Fitting a minibinder to a uracil-DNA glycosylase-like domain

How does a small protein hold a surface where leucine, isoleucine and aromatic rings lie among hydroxyl groups and charges? It must cover the greasy patches while giving new partners to the polar groups it takes away from water. The target posing this problem is a uracil-DNA glycosylase-like domain-containing protein from Gammaproteobacteria. All structures and binding effects here are inferred by computation, and none is measured.

Target sequence: MNFDKWKKRDIHKGAFFIADGILDKGAWGKSKVKVLFLMKEAYESDEDSTKEWNLNDYLRETPLSSLSKTMWWSIAQWLKGINHLHEHGNLLPFDQGFKNDPSLNEVFRSCAIINLKKSGGISRSSDENIKKYVESDWDLIWMQIEEINPDLIICGSTYPLIASKLETPKHSHEWFYEANGYKFLDYWHPAAQWPYKIKYYSILSALSQSAEKWIPKT

Starting binder sequence: MKKFRLTKEEREFILEELIDELKKHPDKVPPYDYGKKRLKLVVKFLIKKANVDNEEAYDEIEELLK

The two are predicted to dock like this:
Amino acid sequence: MNFDKWKKRDIHKGAFFIADGILDKGAWGKSKVKVLFLMKEAYESDEDSTKEWNLNDYLRETPLSSLSKTMWWSIAQWLKGINHLHEHGNLLPFDQGFKNDPSLNEVFRSCAIINLKKSGGISRSSDENIKKYVESDWDLIWMQIEEINPDLIICGSTYPLIASKLETPKHSHEWFYEANGYKFLDYWHPAAQWPYKIKYYSILSALSQSAEKWIPKT
Amino acid sequence: MKKFRLTKEEREFILEELIDELKKHPDKVPPYDYGKKRLKLVVKFLIKKANVDNEEAYDEIEELLK
């Protein structure tokens, strides 16, 4: 992806561009299920909102225990459960001691994370504002998705914002969509203010209902 | 080929875990209807798909989400 060209688009002028993508290419390559998290925006740095930065480099180079947002733990837990469902075909129970599990750092790095709005800010943007970035940048966002080429796209409250850009999907459930050759889960944002256990069991329940559609065959 | 669907026992386990967690942390349930609607849909599907006729679990989750 050419972020130098992307950041020069009119909608990004006067803002600080935040690049994103695959967290760790090595861990991504080893992953049996290539999972992309499609989220809204990054406003992680309260201390330096005046510079462009790279979200995937930050997330790759920083242990989960040192990341400022707790939602990253949710992603790591979800990925561990997804990998277990892929390998064993059954439920991995929620681990209450997850913050003491060193394996979550490697699991976390095995995904891709991209935002619809790649301009930084210190406050949460409205869905209307996010949609303006989708309208401006869809060609590049879609190219980025195709370059990543995921097995599963988890839309953290983003599917309604992109649905008009996709073909009419095939529906298997109210949360799972197949469109444009990709598979989308329309779900909660990882930062949703629900207990970790509720979010974990809810997303794994949704994914288990559609497992035959997104688990790669070998 | 391994079956990739949760068993009846696993679905019942999930339902119990959801109920217990909602009871334990009522102050952590967000007030917004959108999130509650999504959880209710997950619960309905767990019950229907497994052919688990557990209307009591659904009613309890509905009550806890009020």
């Amino acid at each position: 992806m050419n972020f130098d060209k992307w950041k020069k688009r009119d909608i990004h002028k006067g803002a600080f561009f935040i690049a994103d993508g695959i967290l760790d290419k090595g861990a991504w390559g080893k992953s049996k299920v290539k999972v992309l998290f499609l989220m809204k925006e990054a406003y992680e740095s309260d201390e330096d909102s005046t510079k462009e930065w790279n979200l995937n480099d930050y997330l790759r180079e920083t242990p989960l225990s040192s990341l400022s947002k707790t939602m990253w733990w949710s992603i790591a837990q979800w990925l561990k459960g997804i990998n277990h469902l892929h390998e064993h075909g059954n439920l991995l129970p929620f681990d209450q001691g997850f913050k003491n599990d060193p394996s979550l750092n490697e699991v976390f790095r095995s995904c891709a994370i991209i935002n619809l709005k790649k301009s930084g800010g210190i406050s949460r943007s409205s869905d209307e504002n996010i949609k303006k970035y989708v309208e401006s940048d869809w060609d590049l966002i879609w190219m980025q998705i195709e370059e990543i080429n995921p097995d599963l796209i988890i839309c953290g409250s983003t599917y309604p914002l992109i649905a008009s850009k996709l073909e009419t999907p095939k529906h298997s459930h109210e949360w799972f969509y197949e469109a444009n050759g990709y598979k989308f889960l329309d779900y909660w944002h990882p930062a949703a203010q629900w207990p970790y256990k509720i979010k974990y069991y809810s997303i794994l329940s949704a994914l288990s209902q559609s497992a035959e559609k997104w688990i790669p065959k070998t | 080929m391994k079956k990739f669907r949760l068993t009846k026992e696993e679905r019942e386990f999930i339902l119990e875990e959801l109920i217990d967690e909602l009871k334990k942390h009522p102050d952590k349930v967000p007030p917004y209807d959108y999130g509650k609607k999504r959880l209710k849909l997950v619960v309905k599907f767990l019950i229907k798909k497994a052919n688990v006729d557990n209307e009591e679990a659904y009613d309890e989750i509905e009550e806890l989400l009020k």

The binder has three helices and runs from residue 1 to 66; any higher number below belongs to the target. Each mutant is compared with its parent, the best design so far.

Binder Met1 has no steady contact, while Glu21 in helix 1 lies against target Pro195, Lys197 and Ile198 and forms a salt bridge with the lysine. Does Met1→Phe/Glu21→Asp bring stronger binding than the parent's? No, predicted binding weakens. Phe1 finds no steady partner, and Asp21 loses both the salt bridge and Pro195. Aspartate, one carbon shorter, probably lacks the reach.

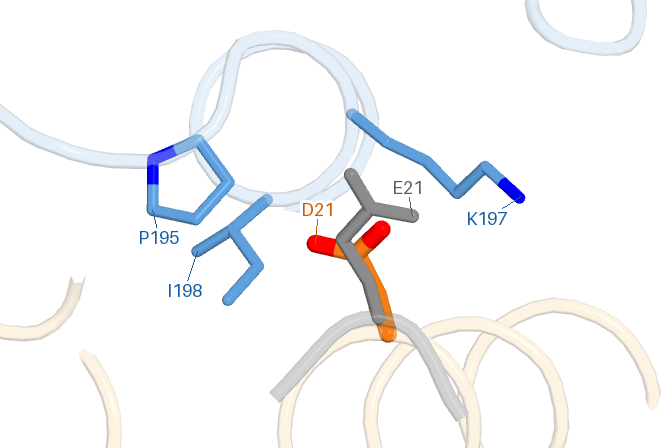
Glu21→Asp beside target Pro195, Lys197 and Ile198, with the old side chain gray, the new one orange and target residues blue. Dashes in these pictures mark polar contacts in a single prediction; the text goes by what most predictions agree on, which may be fewer bonds.

Glu10 in helix 1 touches target Leu91 and hydrogen-bonds to its backbone, and Leu41 in helix 2 meets Glu174. Does Glu10→Trp/Leu41→Ile impair binding? No, modelled binding is about the same, and the parent stays. Trp10 covers Leu91 and Pro93, and Ile41 moves to Trp175. The ring's added packing may offset the lost hydrogen bond.

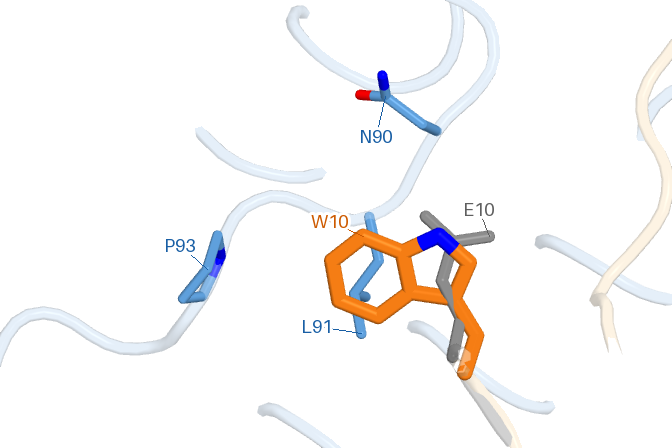
Glu10→Trp with target Asn90, Leu91 and Pro93.

Ile14 in helix 1 rests on target Leu91 and Tyr201, two turns from the Glu21 salt bridge. Is binding preserved, improved or reduced following Ile14→Tyr/Glu21→Trp? It is predicted to be greatly reduced. The binder cannot be placed reliably, so its contacts are unknown. Two bulky rings may crowd this helix face, and the charge pair is necessarily gone.

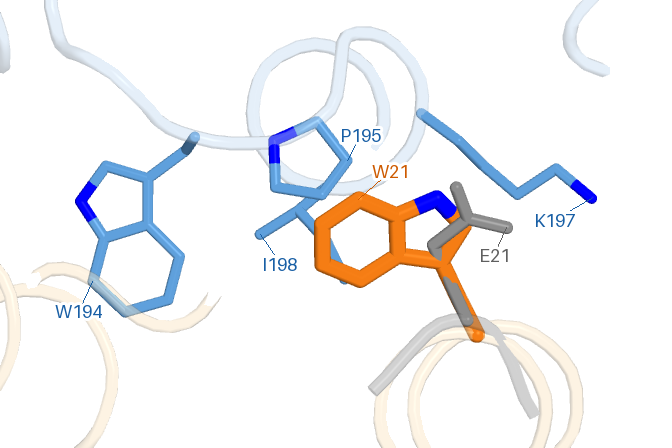
Glu21→Trp, overlaid on the parent's pose, with target Trp194, Pro195, Lys197 and Ile198.

In the binder's opening loop, Phe4 touches target Gly89, Ala211 and Ile215, and Leu6 touches Leu91 and Ser208. Does Phe4→Gly/Leu6→Phe strengthen binding? Yes, stronger binding is predicted, and this mutant becomes the parent. Phe6 keeps the leucine's partners and adds Leu204 and Ser205. The backbones of Gly4 and Phe6 hydrogen-bond to Ser208, and binder Arg5 bonds to the backbone of Gln209. Glycine may let the loop settle closer while the ring fills more space, though neither change is tested alone.

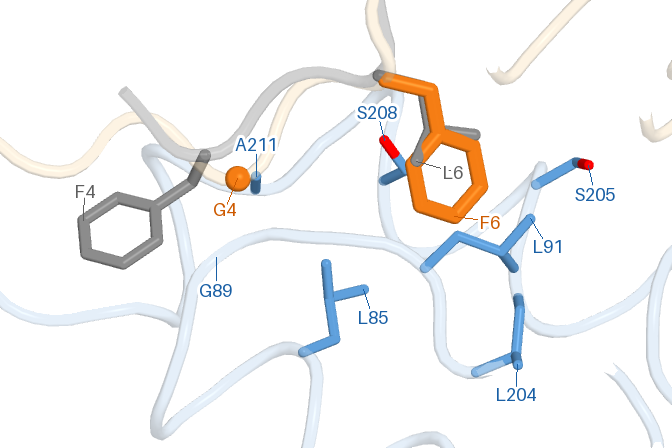
Phe4→Gly/Leu6→Phe among target Leu85, Gly89, Leu91, Leu204, Ser205, Ser208 and Ala211.

Glu10 now touches target Asn90 while still bonding to Leu91, and Leu46 in helix 2 sits against Ser205. Does Glu10→Asp/Leu46→Val impair binding? Yes, computed binding is impaired. Asp10 touches Leu91 without the hydrogen bond, and Val46 only grazes Ser205. Both side chains seem too short to do their predecessors' work.

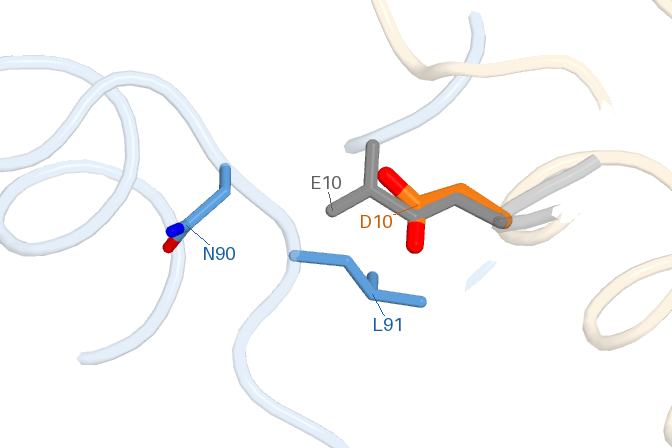
Glu10→Asp beside target Asn90 and Leu91.

Tyr34 in helix 2 just brushes target Trp188, while Glu10 holds the Leu91 backbone. Is binding preserved, improved or reduced following Glu10→Ile/Tyr34→Phe? It is sharply reduced in the prediction. The binder shifts, bringing Ile10 to Tyr201 and Phe34 to Asp186, and the hydrogen bonds from Gly4 and Arg5 disappear. Isoleucine cannot replace glutamate's bond and may be too small to compensate as tryptophan might, but the change at 34 could also contribute.

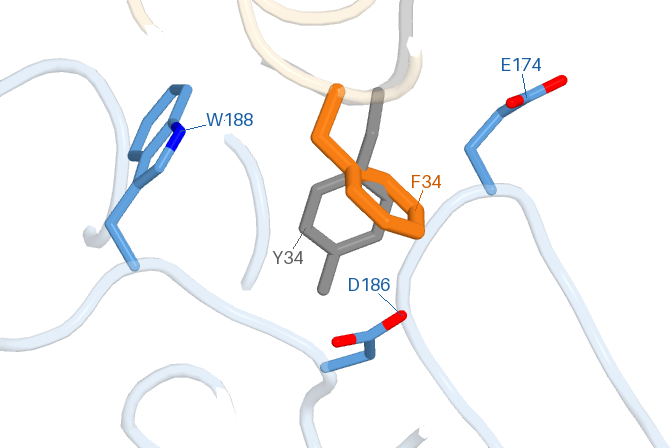
Tyr34→Phe, with the parent overlaid on the mutant's pose, near target Glu174, Asp186 and Trp188.

Arg11 in helix 1 has no steady partner, and Gly35 in helix 2 skims target Trp188 and Trp194. Does Arg11→Tyr/Gly35→Lys give stronger binding than the parent's? Yes, modelled binding strengthens, and both changes are carried forward. Tyr11 touches and hydrogen-bonds to Ser208, and Lys35 lies against Trp194. Phe6 gains Leu85 and Asn90, although Gly4 loses its bond to Ser208 and Arg5 its salt bridge to Glu212. The pair probably helps by putting two nearly idle positions to use; lysine's long chain suits an aromatic face.

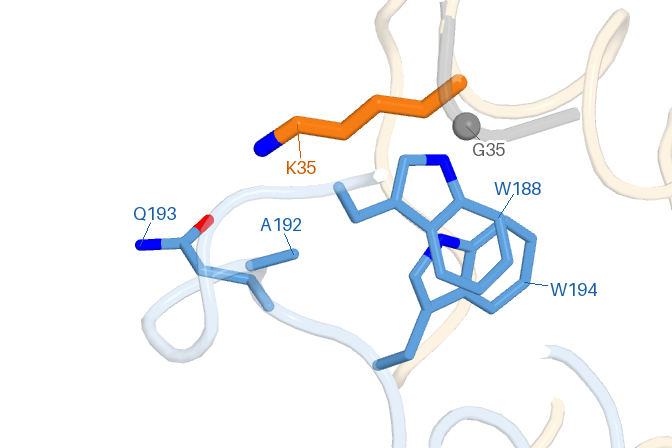
Gly35→Lys with target Trp188, Ala192, Gln193 and Trp194.

Lys3 in the opening loop scarcely reaches target Glu212 and Ile215, and Phe45 in helix 2 leans on Gln209. Does Lys3→Pro/Phe45→Ser harm binding? No, predicted binding is left essentially intact, and the parent is kept. Pro3 meets Ile215, while Ser45 touches Trp175 and hydrogen-bonds to Gln209. These gains may balance the loss of the ring.

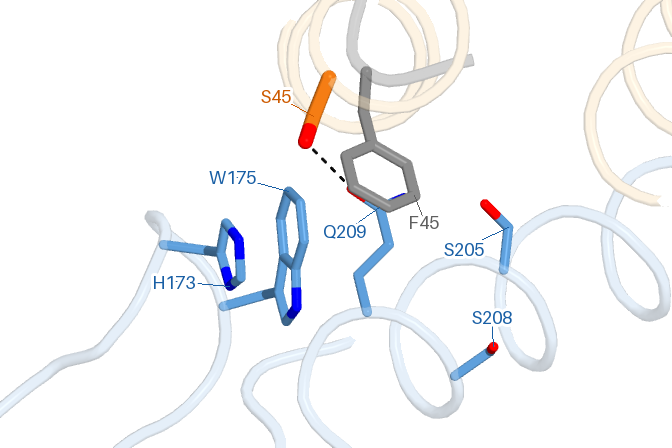
Phe45→Ser among target His173, Trp175, Ser205, Ser208 and Gln209.

In this parent, Glu21 still pairs with target Lys197, and Leu46 makes only glancing contact with Ser205. Is binding preserved, improved or reduced following Glu21→Asp/Leu46→Gln? Computed binding is much reduced. Gln46 hydrogen-bonds to Ser205, but Asp21 loses the salt bridge, Pro195 and Ile198, and Tyr11 loses its bond to Ser208. The new polar contact apparently cannot repay these losses.

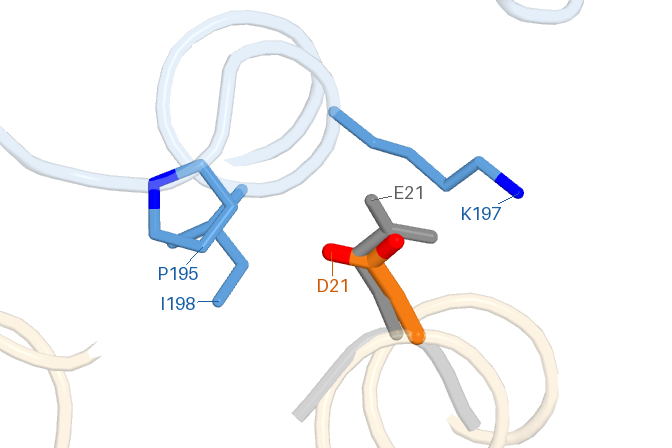
Glu21→Asp near target Pro195, Lys197 and Ile198.

Gly4 lies lightly against target Leu85, Gly89, Ser208, Ala211 and Ile215, and Phe45 rests on Gln209. Does Gly4→Ala/Phe45→Tyr make binding stronger? No, binding is expected to weaken. Ala4 remains in faint contact and Tyr45 keeps Gln209, so the contacts offer no clear explanation.

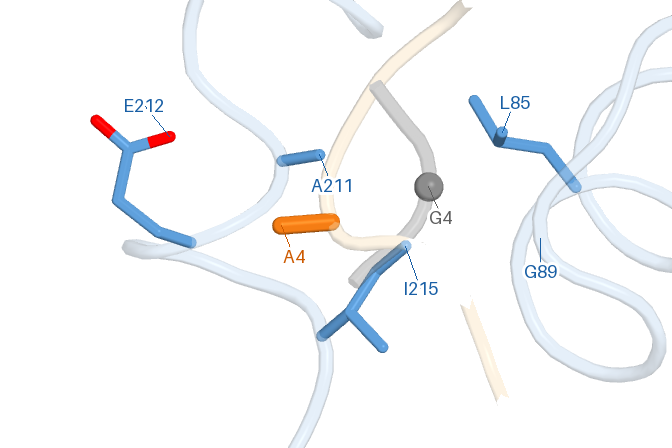
Gly4→Ala with target Leu85, Gly89, Ala211, Glu212 and Ile215.

Glu21 supplies its salt bridge to target Lys197, and Leu41 sits against Glu174. Does Glu21→Ala/Leu41→Asn impair binding? Yes, the prediction is for weaker binding. Ala21 still touches Lys197 and Ile198 but has no charge to offer, Asn41 hardly reaches Glu174, and Lys35 leaves Trp194. The missing salt bridge is again a plausible cause, together with the thinner packing.

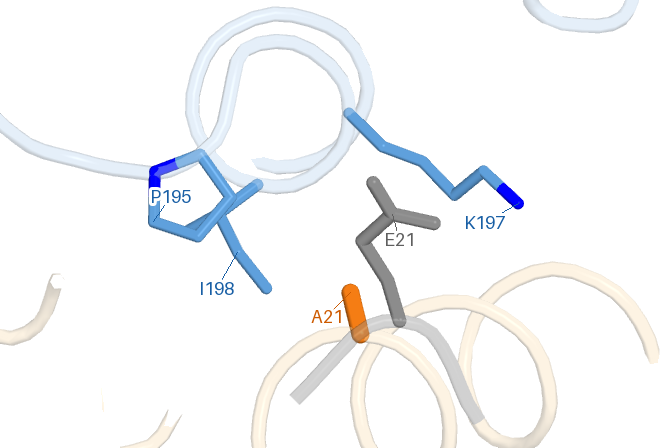
Glu21→Ala beside target Pro195, Lys197 and Ile198.

Phe13 in helix 1 spans target Leu91 and Tyr201, while Leu46 grazes Ser205. Is binding preserved, improved or reduced following Phe13→Trp/Leu46→Lys? Modelled binding falls steeply. No dependable arrangement of the complex emerges, so the cause is uncertain. A larger ring could disturb the fit, and a lysine could be costly to bury.

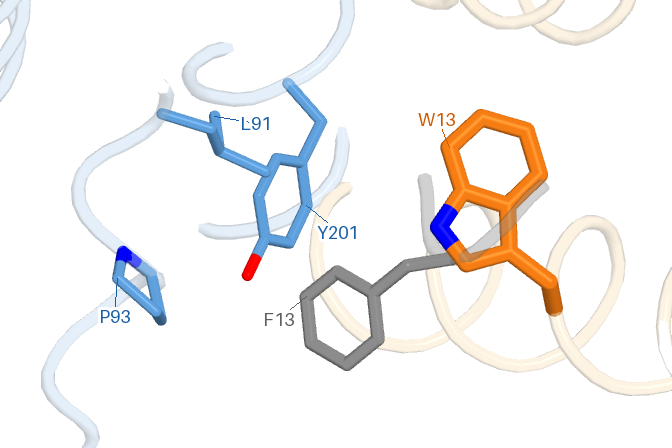
Phe13→Trp, overlaid on the parent's pose, with target Leu91, Pro93 and Tyr201.

Glu17 in helix 1 forms a salt bridge with target Lys197 and touches Tyr201, and His25 in the following loop brushes Pro195. Does Glu17→Phe/His25→Gly bring stronger binding? No, predicted binding is far weaker, and the binder's placement becomes uncertain. Phenylalanine cannot keep the charge pair, and glycine may loosen the loop, but no contacts are available to confirm either cause.

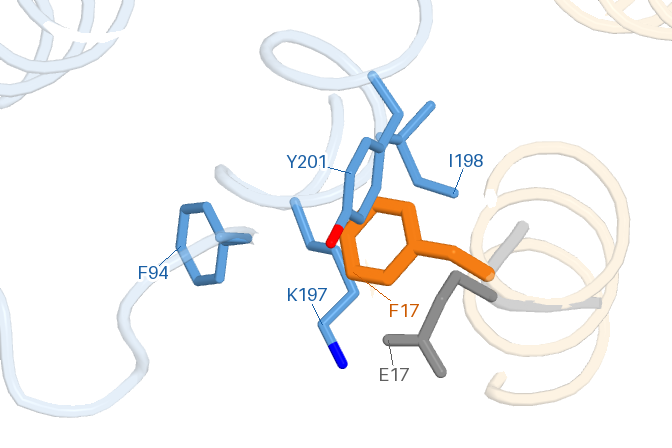
Glu17→Phe, overlaid on the parent's pose, with target Phe94, Lys197, Ile198 and Tyr201.

Arg5 now only skims target Gly89, Ser208 and Ala211, and Lys36 in helix 2 is just within reach of Trp194. Does Arg5→Asn/Lys36→Trp impair binding? Yes, computed binding is severely impaired. Both new residues stay at the margin. Binder Arg38 loses contact with Tyr187 and Gly4 regains its bond to Ser208, shifts that do not account for so large a drop.

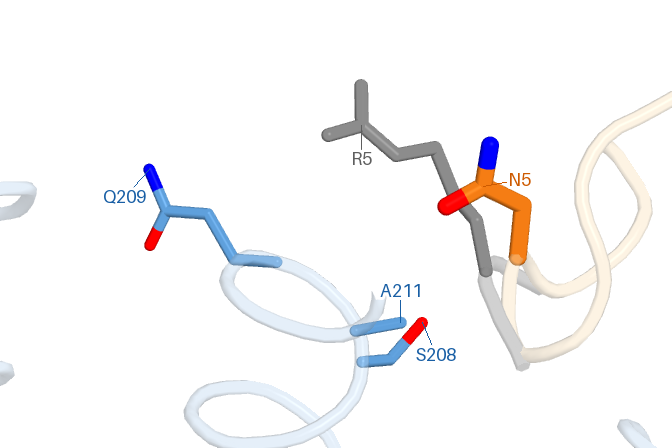
Arg5→Asn near target Ser208, Gln209 and Ala211.

Pro30, in the loop before helix 2, touches target Gln193 and Trp194, and Val42 in that helix touches Trp175. Is binding preserved, improved or reduced following Pro30→Trp/Val42→Met? It is predicted to be reduced. Trp30 meets Trp194 and Pro195, and Met42 adds Ser205 and Ala206. However, binder Lys28 and Val29 lose their hold on Pro195 and Trp194, and Tyr11 its bond to Ser208. The larger side chains may gain contacts at other residues' expense.

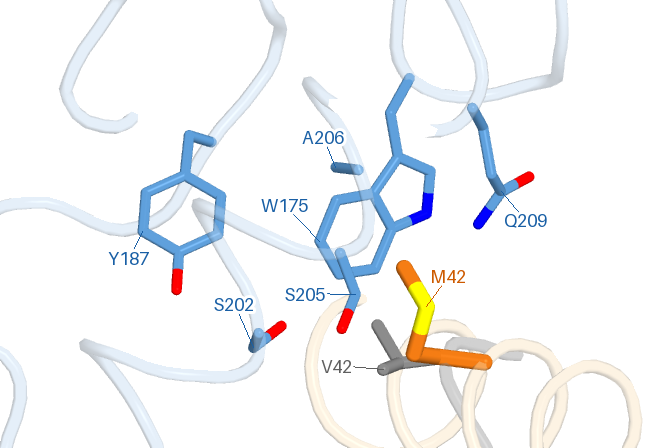
Val42→Met among target Trp175, Tyr187, Ser202, Ser205, Ala206 and Gln209.

Phe6 nestles among target Leu85, Asn90, Leu91, Leu204 and Ser208, and Phe13 covers Leu91 and Tyr201. Does Phe6→Val/Phe13→Trp strengthen binding? No, modelled binding weakens greatly. Val6 gains a backbone hydrogen bond to Gly89 but gives up Leu85, Leu204 and Ser208. Trp13 trades Leu91 for Pro93, and Glu10 also lets go of Leu91. Valine probably underfills the site, while tryptophan may displace helix 1.

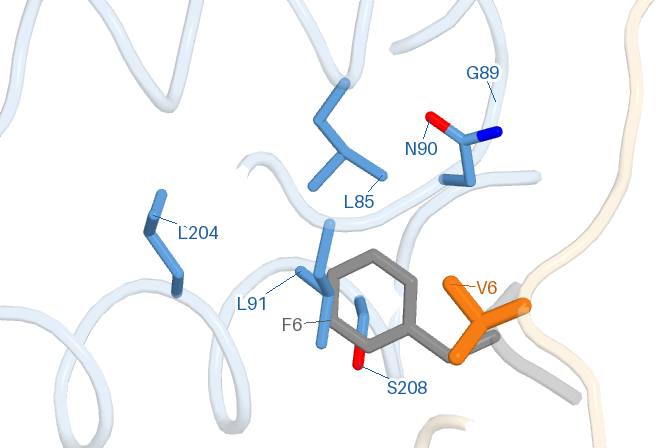
Phe6→Val with target Leu85, Gly89, Asn90, Leu91, Leu204 and Ser208.

The best design overall carries Phe4→Gly/Leu6→Phe/Arg11→Tyr/Gly35→Lys. It is predicted to bind far better than the starting binder, and its interface is modelled with confidence.

Final binder sequence: MKKGRFTKEEYEFILEELIDELKKHPDKVPPYDYKKKRLKLVVKFLIKKANVDNEEAYDEIEELLK

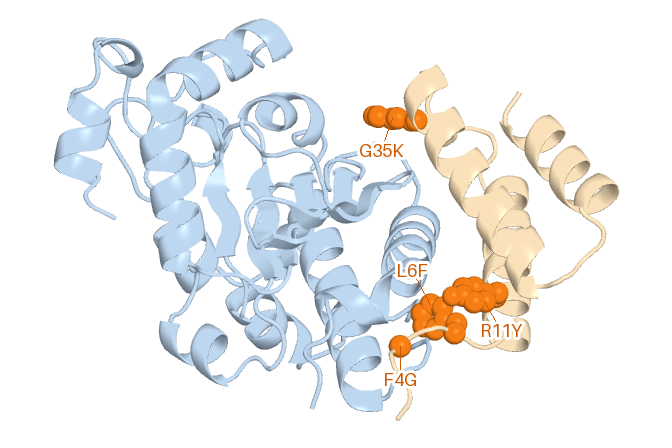
The whole final complex, with the target pale blue, the binder pale orange and side chains that differ from the start as orange spheres.

Because changes always come in pairs, preferences at single positions are inferences. The predictions favor a binder that covers the target's nonpolar patches. Phe6, with a small glycine at 4, fills the space among target Leu85, Leu91 and Leu204. Phe13 and Ile14 cover Leu91 and Tyr201, and Leu18, Leu22 and Leu39 meet Ile198. Val29, Pro30, Leu39, Leu65 and a long lysine at 35 gather around target Trp194.

Around this packing, the predictions favor polar side chains long enough to reach their partners: glutamates at 17 and 21 for target Lys197, Glu10 for the Leu91 backbone, Tyr11 for Ser208, and the unvaried Arg38 for Asp186. Positions 3, 10, 41 and 45 tolerate some substitutions. The changes to avoid, on this evidence, are shortening or removing the acids that face Lys197, shrinking Phe6, putting larger rings at 13 or 14, and making position 46 smaller or polar.